# Reading a nanobody interface through its mutants

The target is an aldehyde-activating protein from Alphaproteobacteria, possibly a single domain of it.

Target sequence: MQDMKHGKLGGCRCGQVRFQAKPPVLLTMACHCKGCQRMTASAFSLSEMYAGANFELLSGNPVQGGMKASPVHYVCPECSSWVYTKVSSTIGDFINVRATMFDAPDQSPPFLETCTAEKLDWVEIGAPHAYEKFPPHEKFSGLIQEFMARST

Starting nanobody, numbered sequentially along the chain: QVQLQESGGGLVQPGGSLRLSCAASGFTLRDYPMSWVRQAPGEGREWVSGIQANSDFADYADSVKGRFTIARDNVKNTLYLLMDSLKSDDTAVYYCAKFTMLKVGDLLVVAMSWGQGTQVTVSS

A model of the two together, with the target as the first chain:
């Protein structure tokens, strides 16, 4: 487990923004909040969470989009694809990569659902963990540990 | 150098009990979240239980909740898993894992380190 594997490649719809994300994936998530619904024009957003050191922009200059709030959403300025979100914390940055921006998206369903109180009624994902809003802060470390144990 | 050494596994009948131990060296066990993970033959790894750094807050997989207890002895620098009411489905190699999620300089470091494992076999 000392060596990092080659990262997964992805990019925006038009190809100007390209990135690489290297394992480990810390969590996979579906967020049902109204904001995510609006940003995706869909029922929910899908993301893979990485430590900031595991994410690398390869080309393009994504800009802040969607909202003037934390966390910071990054979009391609040409095609408006929502590519990733930066979540800053006291221990460093996390990067939530939009799962469908990978060239070969993971076919596994998300591990965690957030904001199910805002879920469209007909959506059924069935993730092993689901919260009406967000997990309590004391639960996050355990969720990451559980997910990483499965994947490593 | 970080080292984790699991022990206490063995053969036990259904309904029986075992206490697994994980001796830690090269770091202060209390300062890190710690967990137990198991792997049955031919299956993927399953997270079993975890305990937070500097806290008695513990969590458990649904499959073991109420039967297993994770505990830490800071004097001996040792993690324990107390397993009661054992079932055949609990048969697996059990690993102790150290979780690191901390800032080093300007970078967030996230990693898990594993011990060698100890076999638990529940058989009638």
């Amino acid at each position: 487990m000392q060596d990092m594997k080659h990262g997964k490649l992805g990019g925006c719809r038009c190809g100007q923004v390209r990135f690489q994300a290297k394992p480990p994936v810390l969590l996979t998530m579906a967020c049902h909040c109204k904001g995510c619904q609006r940003m995706t024009a869909s029922a929910f957003s899908l993301s893979e969470m990485y430590a900031g050191a595991n994410f690398e922009l390869l080309s393009g200059n994504p800009v802040q989009g969607g909202m003037k709030a934390s966390p910071v959403h990054y979009v391609c300025p040409e095609c408006s694809s929502w590519v990733y979100t930066k979540v800053s914390s006291t221990i460093g940055d996390f990067i939530n990569v939009r799962a469908t921006m990978f060239d070969a998206p993971d076919q596994s369903p998300p591990f965690l659902e957030t904001c199910t109180a805002e879920k469209l009624d007909w959506v059924e994902i069935g993730a092993p963990h689901a919260y009406e809003k967000f997990p309590p802060h004391e639960k996050f470390s355990g969720l990451i540990q559980e997910f990483m144990a499965r994947s490593t | 150098q970080v080292q984790l050494q699991e022990s206490g596994g063995g053969l036990v009948q259904p309904g029986g009990s075992l206490r697994l131990s994980c001796a830690a060296s090269g770091f202060t066990l209390r300062d890190y979240p710690m967990s137990w993970v198991r792997q049955a033959p031919g299956e993927g790894r399953e997270w079993v239980s975890g305990i937070q750094a500097n806290s008695d807050f513990a969590d458990y997989a649904d499959s073991v909740k109420g039967r297993f207890t994770i505990a830490r002895d800071n004097v001996k620098n040792t993690l324990y898993l107390l397993m009661d009411s054992l079932k055949s489905d609990d048969t697996a190699v059990y690993y102790c894992a150290k979780f690191t999620m901390l800032k080093v300089g300007d970078l967030l470091v996230v990693a898990m380190s594993w011990g060698q494992g100890t076999q638990v076999t529940v058989s009638s």

Every structure and outcome here is computed rather than measured, and each effect comes from comparing how favorably the predicted interfaces are rated.

## CDR2 and the base of CDR3

What happens when the binder takes Gln52Glu and Phe57Asp, both in CDR2?

Result: Predicted affinity increases, and this mutant becomes the incumbent, the design on which further replacements are made. Gln52 hydrogen-bonds to the backbone of target Glu138, and Phe57 rests against that residue. Afterwards, Glu52 only grazes target Glu138 and Ser141, Asp57 has no lasting partner, and binder Arg45 stops packing against target Thr152. These contacts do not explain the gain.

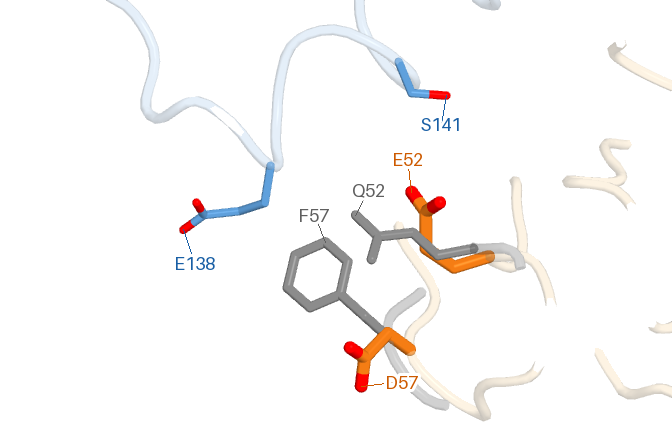
Gln52Glu and Phe57Asp near target Glu138 and Ser141, with old side chains in gray, new ones in orange and target residues in blue. Here and below, any dashes link polar atoms that lie close in one sampled model; only those that persist from model to model count as bonds in the text.

How does the binder respond to Phe99Leu, early in CDR3?

Result: The mutant ranks higher and is the new incumbent. Leu99 keeps the ring's contacts with target Ile144 and Gln145 and adds Ser141. Binder Pro33 now also meets Ser141, Glu52 hydrogen-bonds to it, and Leu108 gains a backbone hydrogen bond with target Ala53, although binder Met101 leaves target Phe94. The smaller side chain may let the binder settle more closely against this helical surface.

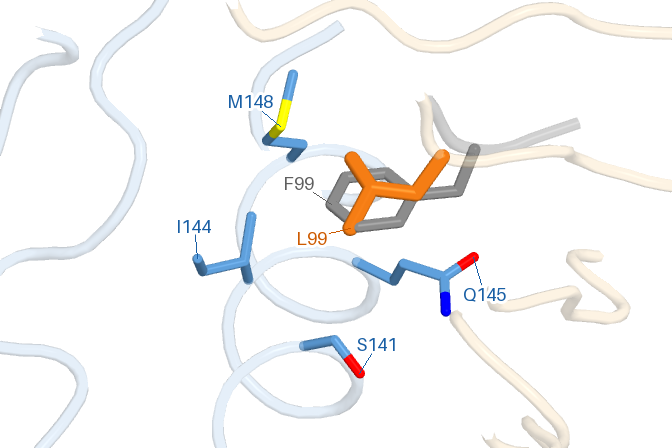
Phe99Leu beside target Ser141, Ile144, Gln145 and Met148.

What does Met112Tyr do at the other end of CDR3?

Result: Predicted affinity is far lower. Met112 lies against target Gln145 and Met148, whereas the mutant cannot be placed reliably on the target. A rigid aromatic ring may not fit where the flexible methionine does.

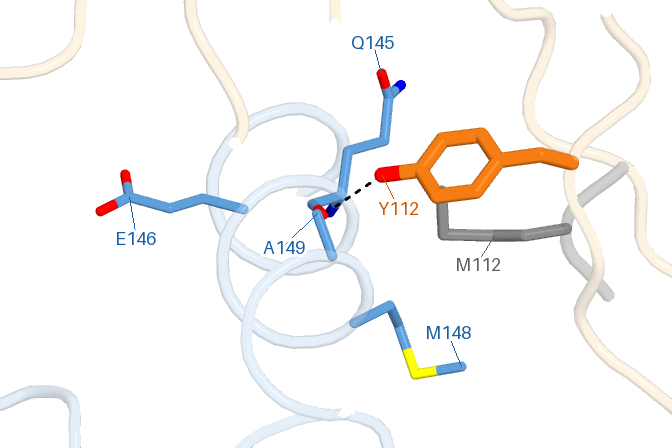
Met112Tyr with target Gln145, Glu146, Met148 and Ala149.

## Along CDR3 and its neighboring loops

How do the CDR3 replacements Lys103Leu and Leu108Met fare together?

Result: The pair ranks far below the incumbent. Lys103 touches target Ile91, while Leu108 nestles among target Ala51, Ile91, Gly92, Asp93 and Phe94, a patch of strand and loop. The mutant's binding position is uncertain, so its contacts cannot be read, and either replacement could be responsible.

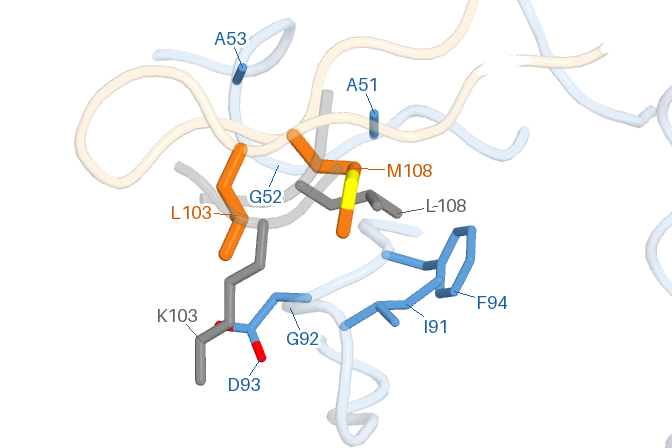
Leu108Met and Lys103Leu, laid onto the earlier design's pose, near target Ala51 to Ala53 and Ile91 to Phe94.

What if Lys103Leu is paired instead with Met34Phe in CDR1?

Result: Predicted affinity decreases sharply. Met34 only brushes target Gln145, and no dependable complex emerges for the mutant. Position 34 usually points into a nanobody's core, so a ring there might distort CDR1. Losing the lysine beside target Ile91 is also suspect, but Lys103Leu is not tested alone.

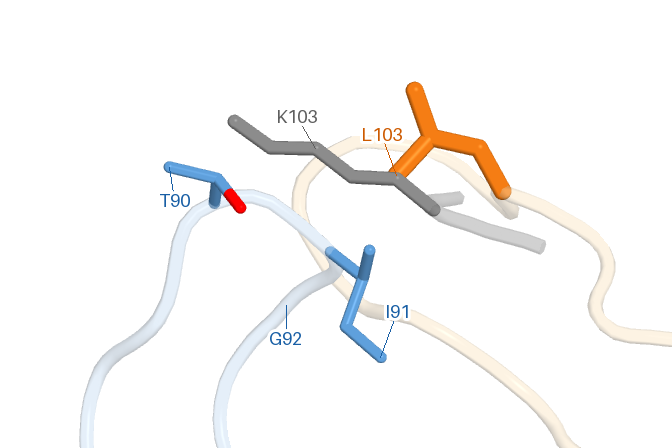
Lys103Leu beside target Thr90, Ile91 and Gly92.

Where does the binder stand with Glu52Gln and Leu99Phe, which restore two starting residues?

Result: It ranks far lower. In the incumbent, Glu52 and Leu99 both engage target Ser141, while the mutant has no trustworthy placement. It differs from the first mutant only in having Gln52, which suggests that glutamate matters, perhaps because a carboxylate accepts the serine's hydrogen bond more strongly than an amide does.

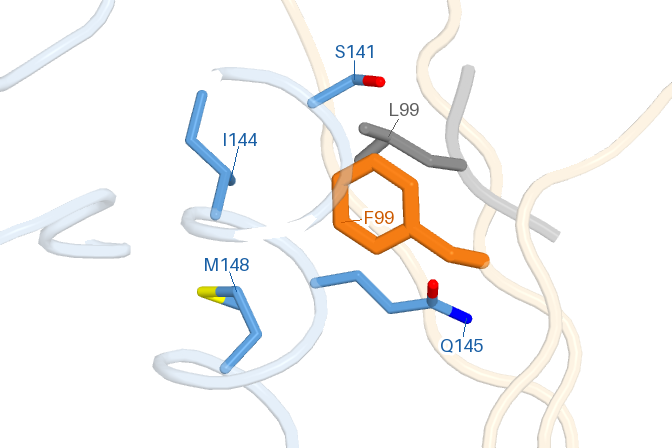
Leu99Phe with target Ser141, Ile144, Gln145 and Met148.

What follows from Leu108Ile alone, an exchange of isomers in CDR3?

Result: Predicted affinity is much lower. Ile108 touches the same target residues as leucine, Ala51 and Ile91 through Phe94, but the backbone-to-backbone hydrogen bond with target Ala53 disappears. Isoleucine branches closer to the main chain and plausibly pushes it out of alignment. A side chain can thus affect a bond it takes no part in.

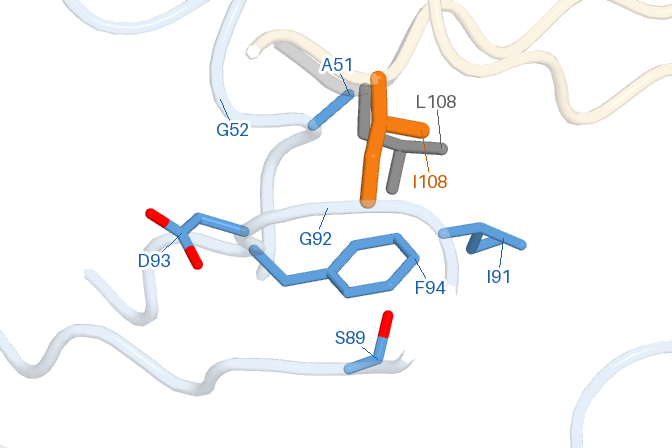
Leu108Ile among target Ala51, Ile91, Gly92, Asp93 and Phe94.

How does the start of CDR3 take Ala97Tyr with Leu99Ser?

Result: This mutant ranks far beneath the incumbent. Ala97 lies just within reach of target Gln145, and Leu99 covers target Ser141, Ile144 and Gln145. With both replaced, the predicted arrangement is unreliable. Tyrosine may crowd a small space, serine may leave the nonpolar Ile144 uncovered, or both.

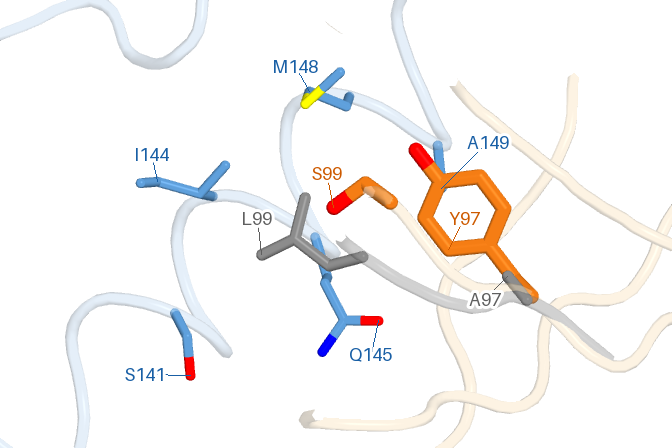
Ala97Tyr and Leu99Ser, superimposed on the earlier design's pose, with target Ser141, Ile144, Gln145, Met148 and Ala149.

What comes of combining Glu52Gln in CDR2 with Ala97His and Met112Val in CDR3?

Result: There is a large decrease in predicted affinity. The replacements alter the hydrogen-bond partner of target Ser141, enlarge the residue near target Gln145 and shorten the one against target Met148. No clear binding mode remains, so the contacts cannot apportion the loss.

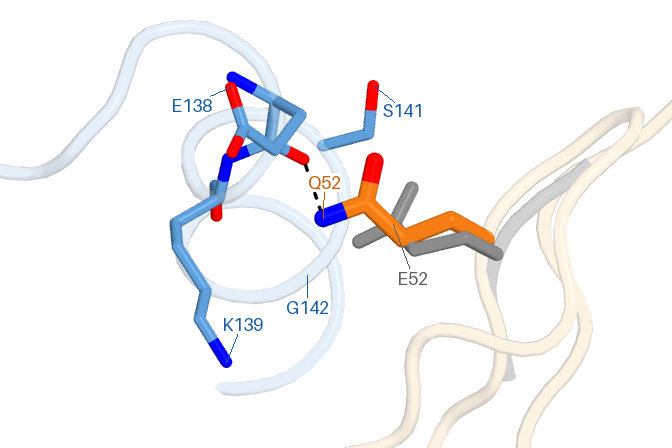
Glu52Gln near target Glu138, Lys139, Ser141 and Gly142.

What is the effect of Val109Phe in CDR3?

Result: Predicted affinity is essentially unchanged, and the incumbent stays. Val109 skims target Ala51 and Ala53, while Phe109 makes fuller contact with Ala53. The position appears to have room for a ring, but added contact need not bring a benefit.

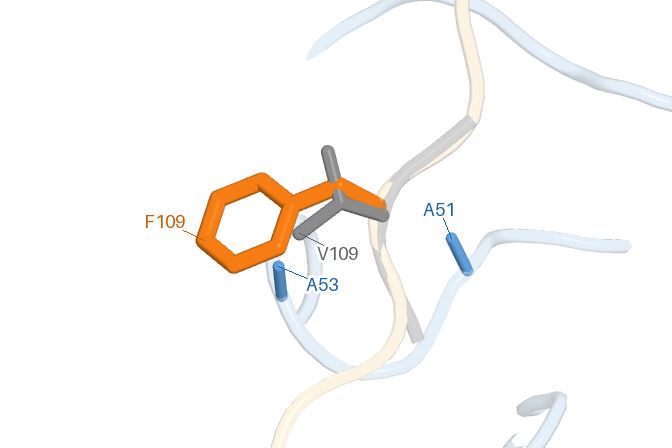
Val109Phe beside target Ala51 and Ala53.

## CDR1 and other positions facing the target's helices

How does Ser35Gly in CDR1 compare with the incumbent?

Result: Its predicted affinity is far lower. The Ser35 hydroxyl is the likely source of a hydrogen bond to target Gln145, and with glycine the binder finds no convincing position. Loss of that bond is a reasonable explanation, though glycine's flexibility may contribute.

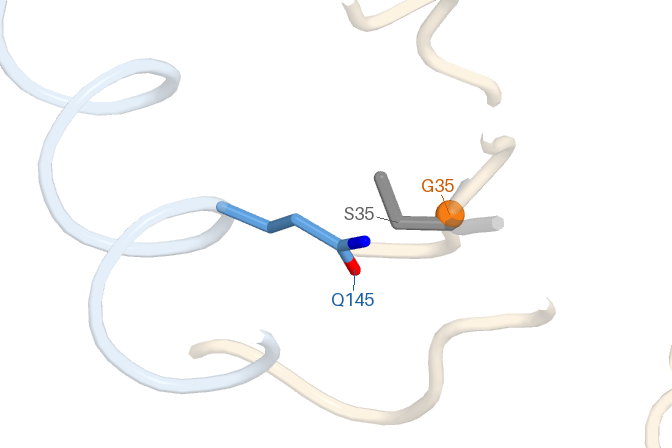
Ser35Gly next to target Gln145.

What about Ser35Asn, Asp57Arg and Leu99Ile, one replacement in each CDR?

Result: Together they rank much lower. Ser35 and Leu99 both meet target Gln145, and Asp57 lightly touches target Lys139. The new complex is too uncertain to interpret. Asparagine and isoleucine could disturb the fit around Gln145, and arginine could repel the lysine.

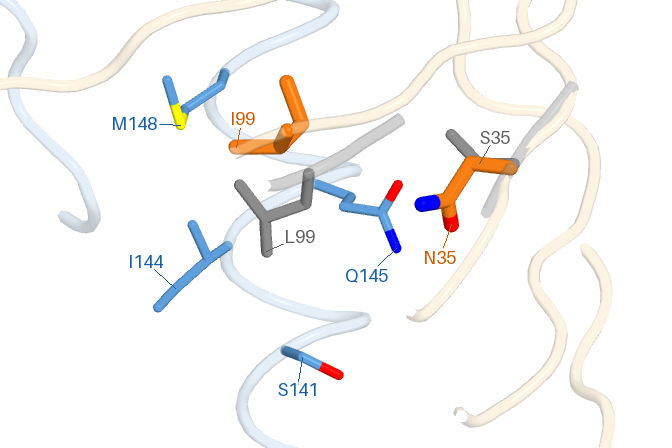
Leu99Ile and Ser35Asn, overlaid on the earlier design's pose, near target Ser141, Ile144, Gln145 and Met148.

How does CDR3 fare with two phenylalanines, Leu99Phe and Met112Phe?

Result: Predicted affinity decreases greatly. Leu99 and Met112 both lean on target Gln145, and the doubly aromatic mutant lacks a reliable placement. Because the first mutant carries Phe99 and still forms a defined interface, the ring at 112 probably adds to the loss, consistent with Met112Tyr.

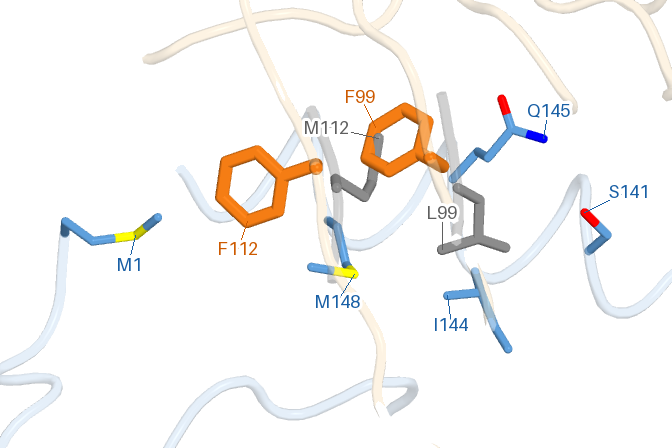
Leu99Phe and Met112Phe with target Ser141, Ile144, Gln145 and Met148.

What do two threonines do, Ser35Thr in CDR1 and Leu107Thr in CDR3?

Result: The mutant ranks far lower. Thr107 preserves leucine's contact with target Ala53, but Thr35 loses the hydrogen bond to target Gln145 and hardly reaches it. Binder Glu52 also loses its bond to target Ser141, while binder Leu108 and Val110 part from target Asp93 and Met148, respectively. The extra methyl at 35 may shift the interface, although Thr107 could share the blame.

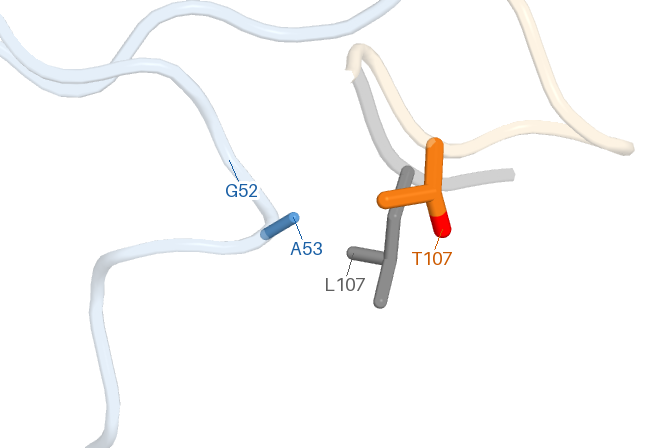
Leu107Thr beside target Gly52 and Ala53.

Where do Glu52Leu and Asp57Arg in CDR2, with Leu99Val in CDR3, leave the design?

Result: Predicted affinity is much lower than the incumbent's. Leucine's side chain cannot hydrogen-bond to target Ser141 as Glu52 does, arginine brings positive charge near target Lys139, and valine has less reach toward target Ile144. Each is only a possible cause, since the mutant's position on the target is unresolved.

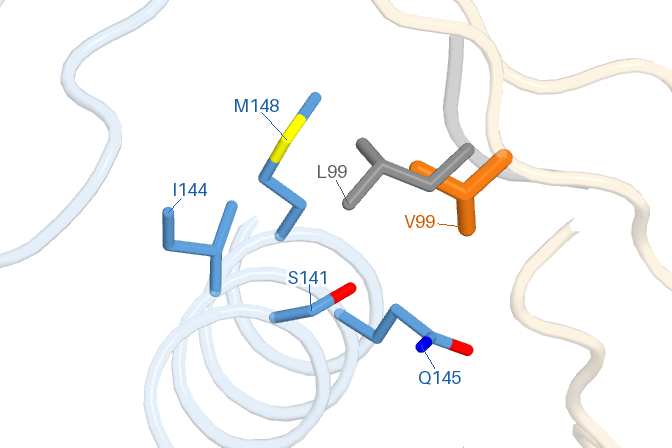
Leu99Val with target Ser141, Ile144, Gln145 and Met148.

## The middle of CDR3 and the flanks of the site

What happens with Leu107Gly alone in CDR3?

Result: Predicted affinity decreases, though less steeply than in the other losses. Leu107 rests on target Ala53, whereas glycine holds no persistent contact. Neighboring Leu108 also loses its backbone bond to Ala53 and its contact with target Asp93. A side chain at 107 seems to help steady this stretch of the loop.

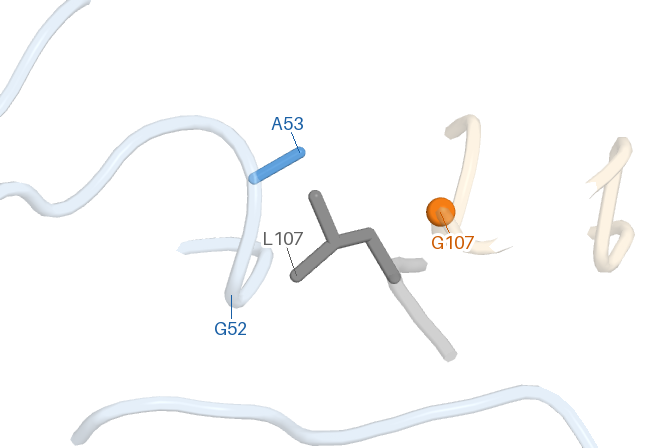
Leu107Gly near target Gly52 and Ala53.

How does the binder fare with Asp57Phe in CDR2 plus Gly105Asn and Met112Ile in CDR3?

Result: Predicted affinity is higher, and the mutant becomes the incumbent. Where Asp57 only grazes target Lys139, the restored Phe57 lies against both Glu138 and Lys139, probably along their hydrocarbon stems. Ile112 keeps target Met148 but gives up Gln145, and position 105 has no stable target contact before or after. Binder Trp47 gains contact with Gln145 and Glu52 with Glu138, while Val110 loses Met148. The ring's packing is a plausible source of the gain, but no replacement is isolated.

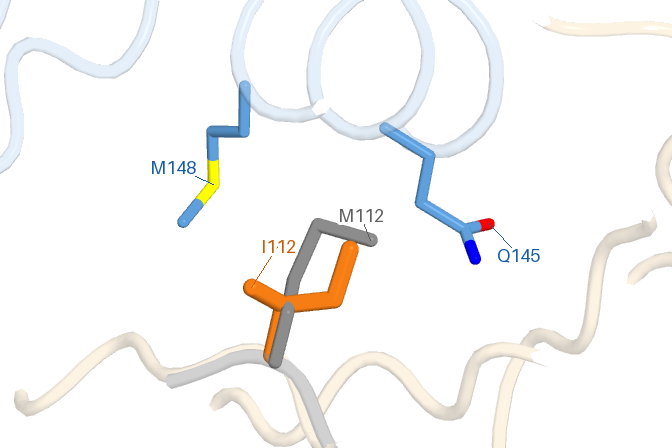
Met112Ile beside target Gln145 and Met148.

## The whole interface

This last incumbent is the best design overall and ranks far higher than the start. It carries Gln52Glu, Phe99Leu, Gly105Asn and Met112Ile.

Final sequence: QVQLQESGGGLVQPGGSLRLSCAASGFTLRDYPMSWVRQAPGEGREWVSGIEANSDFADYADSVKGRFTIARDNVKNTLYLLMDSLKSDDTAVYYCAKLTMLKVNDLLVVAISWGQGTQVTVSS

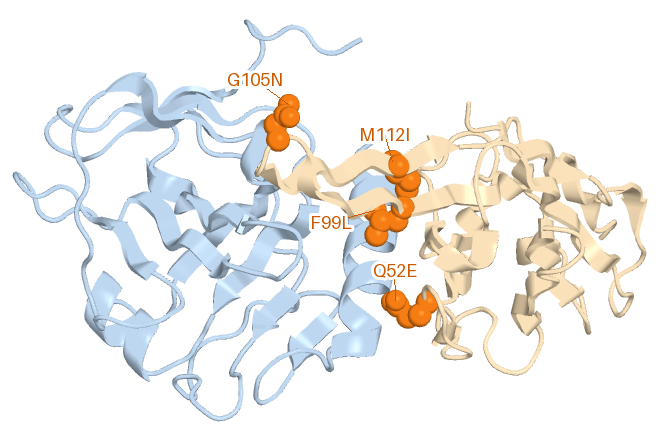
The final complex, with the target in pale blue, the binder in pale orange and side chains that differ from the start as orange spheres.

Along the target's helical stretch from Glu138 to Ala149, the predictions favor well-placed polar groups amid nonpolar packing. Binder Ser35 bonds to target Gln145 and binder Glu52 to target Ser141, with leucine preferred over phenylalanine at 99. An aliphatic residue at 112, methionine or isoleucine, covers target Met148. The best design also has Phe57 against target Glu138 and Lys139. The salt bridge from binder Asp59 to Lys139 and the packing of framework Val37, Trp47 and Trp114 complete this face, though no mutant tests them.

At the patch formed by target Ala51, Ala53 and Ile91 to Phe94, the predictions favor leucine at binder 108, with its backbone bonded to Ala53 and a side chain at 107 in support. Binder Met101 and Lys103 meet target Ile91, Val110 meets target Leu26 and Ala51, and position 109 accepts valine or phenylalanine.

For predicted affinity, the clearest things to avoid in the binder are glycine at 35 or 107, isoleucine at 108 and an aromatic ring at 112. Bulky residues at 34 or 97, asparagine or threonine at 35, glutamine or leucine at 52, arginine at 57, serine, valine or isoleucine at 99, and leucine at 103 also warrant caution, though that evidence comes from combined replacements.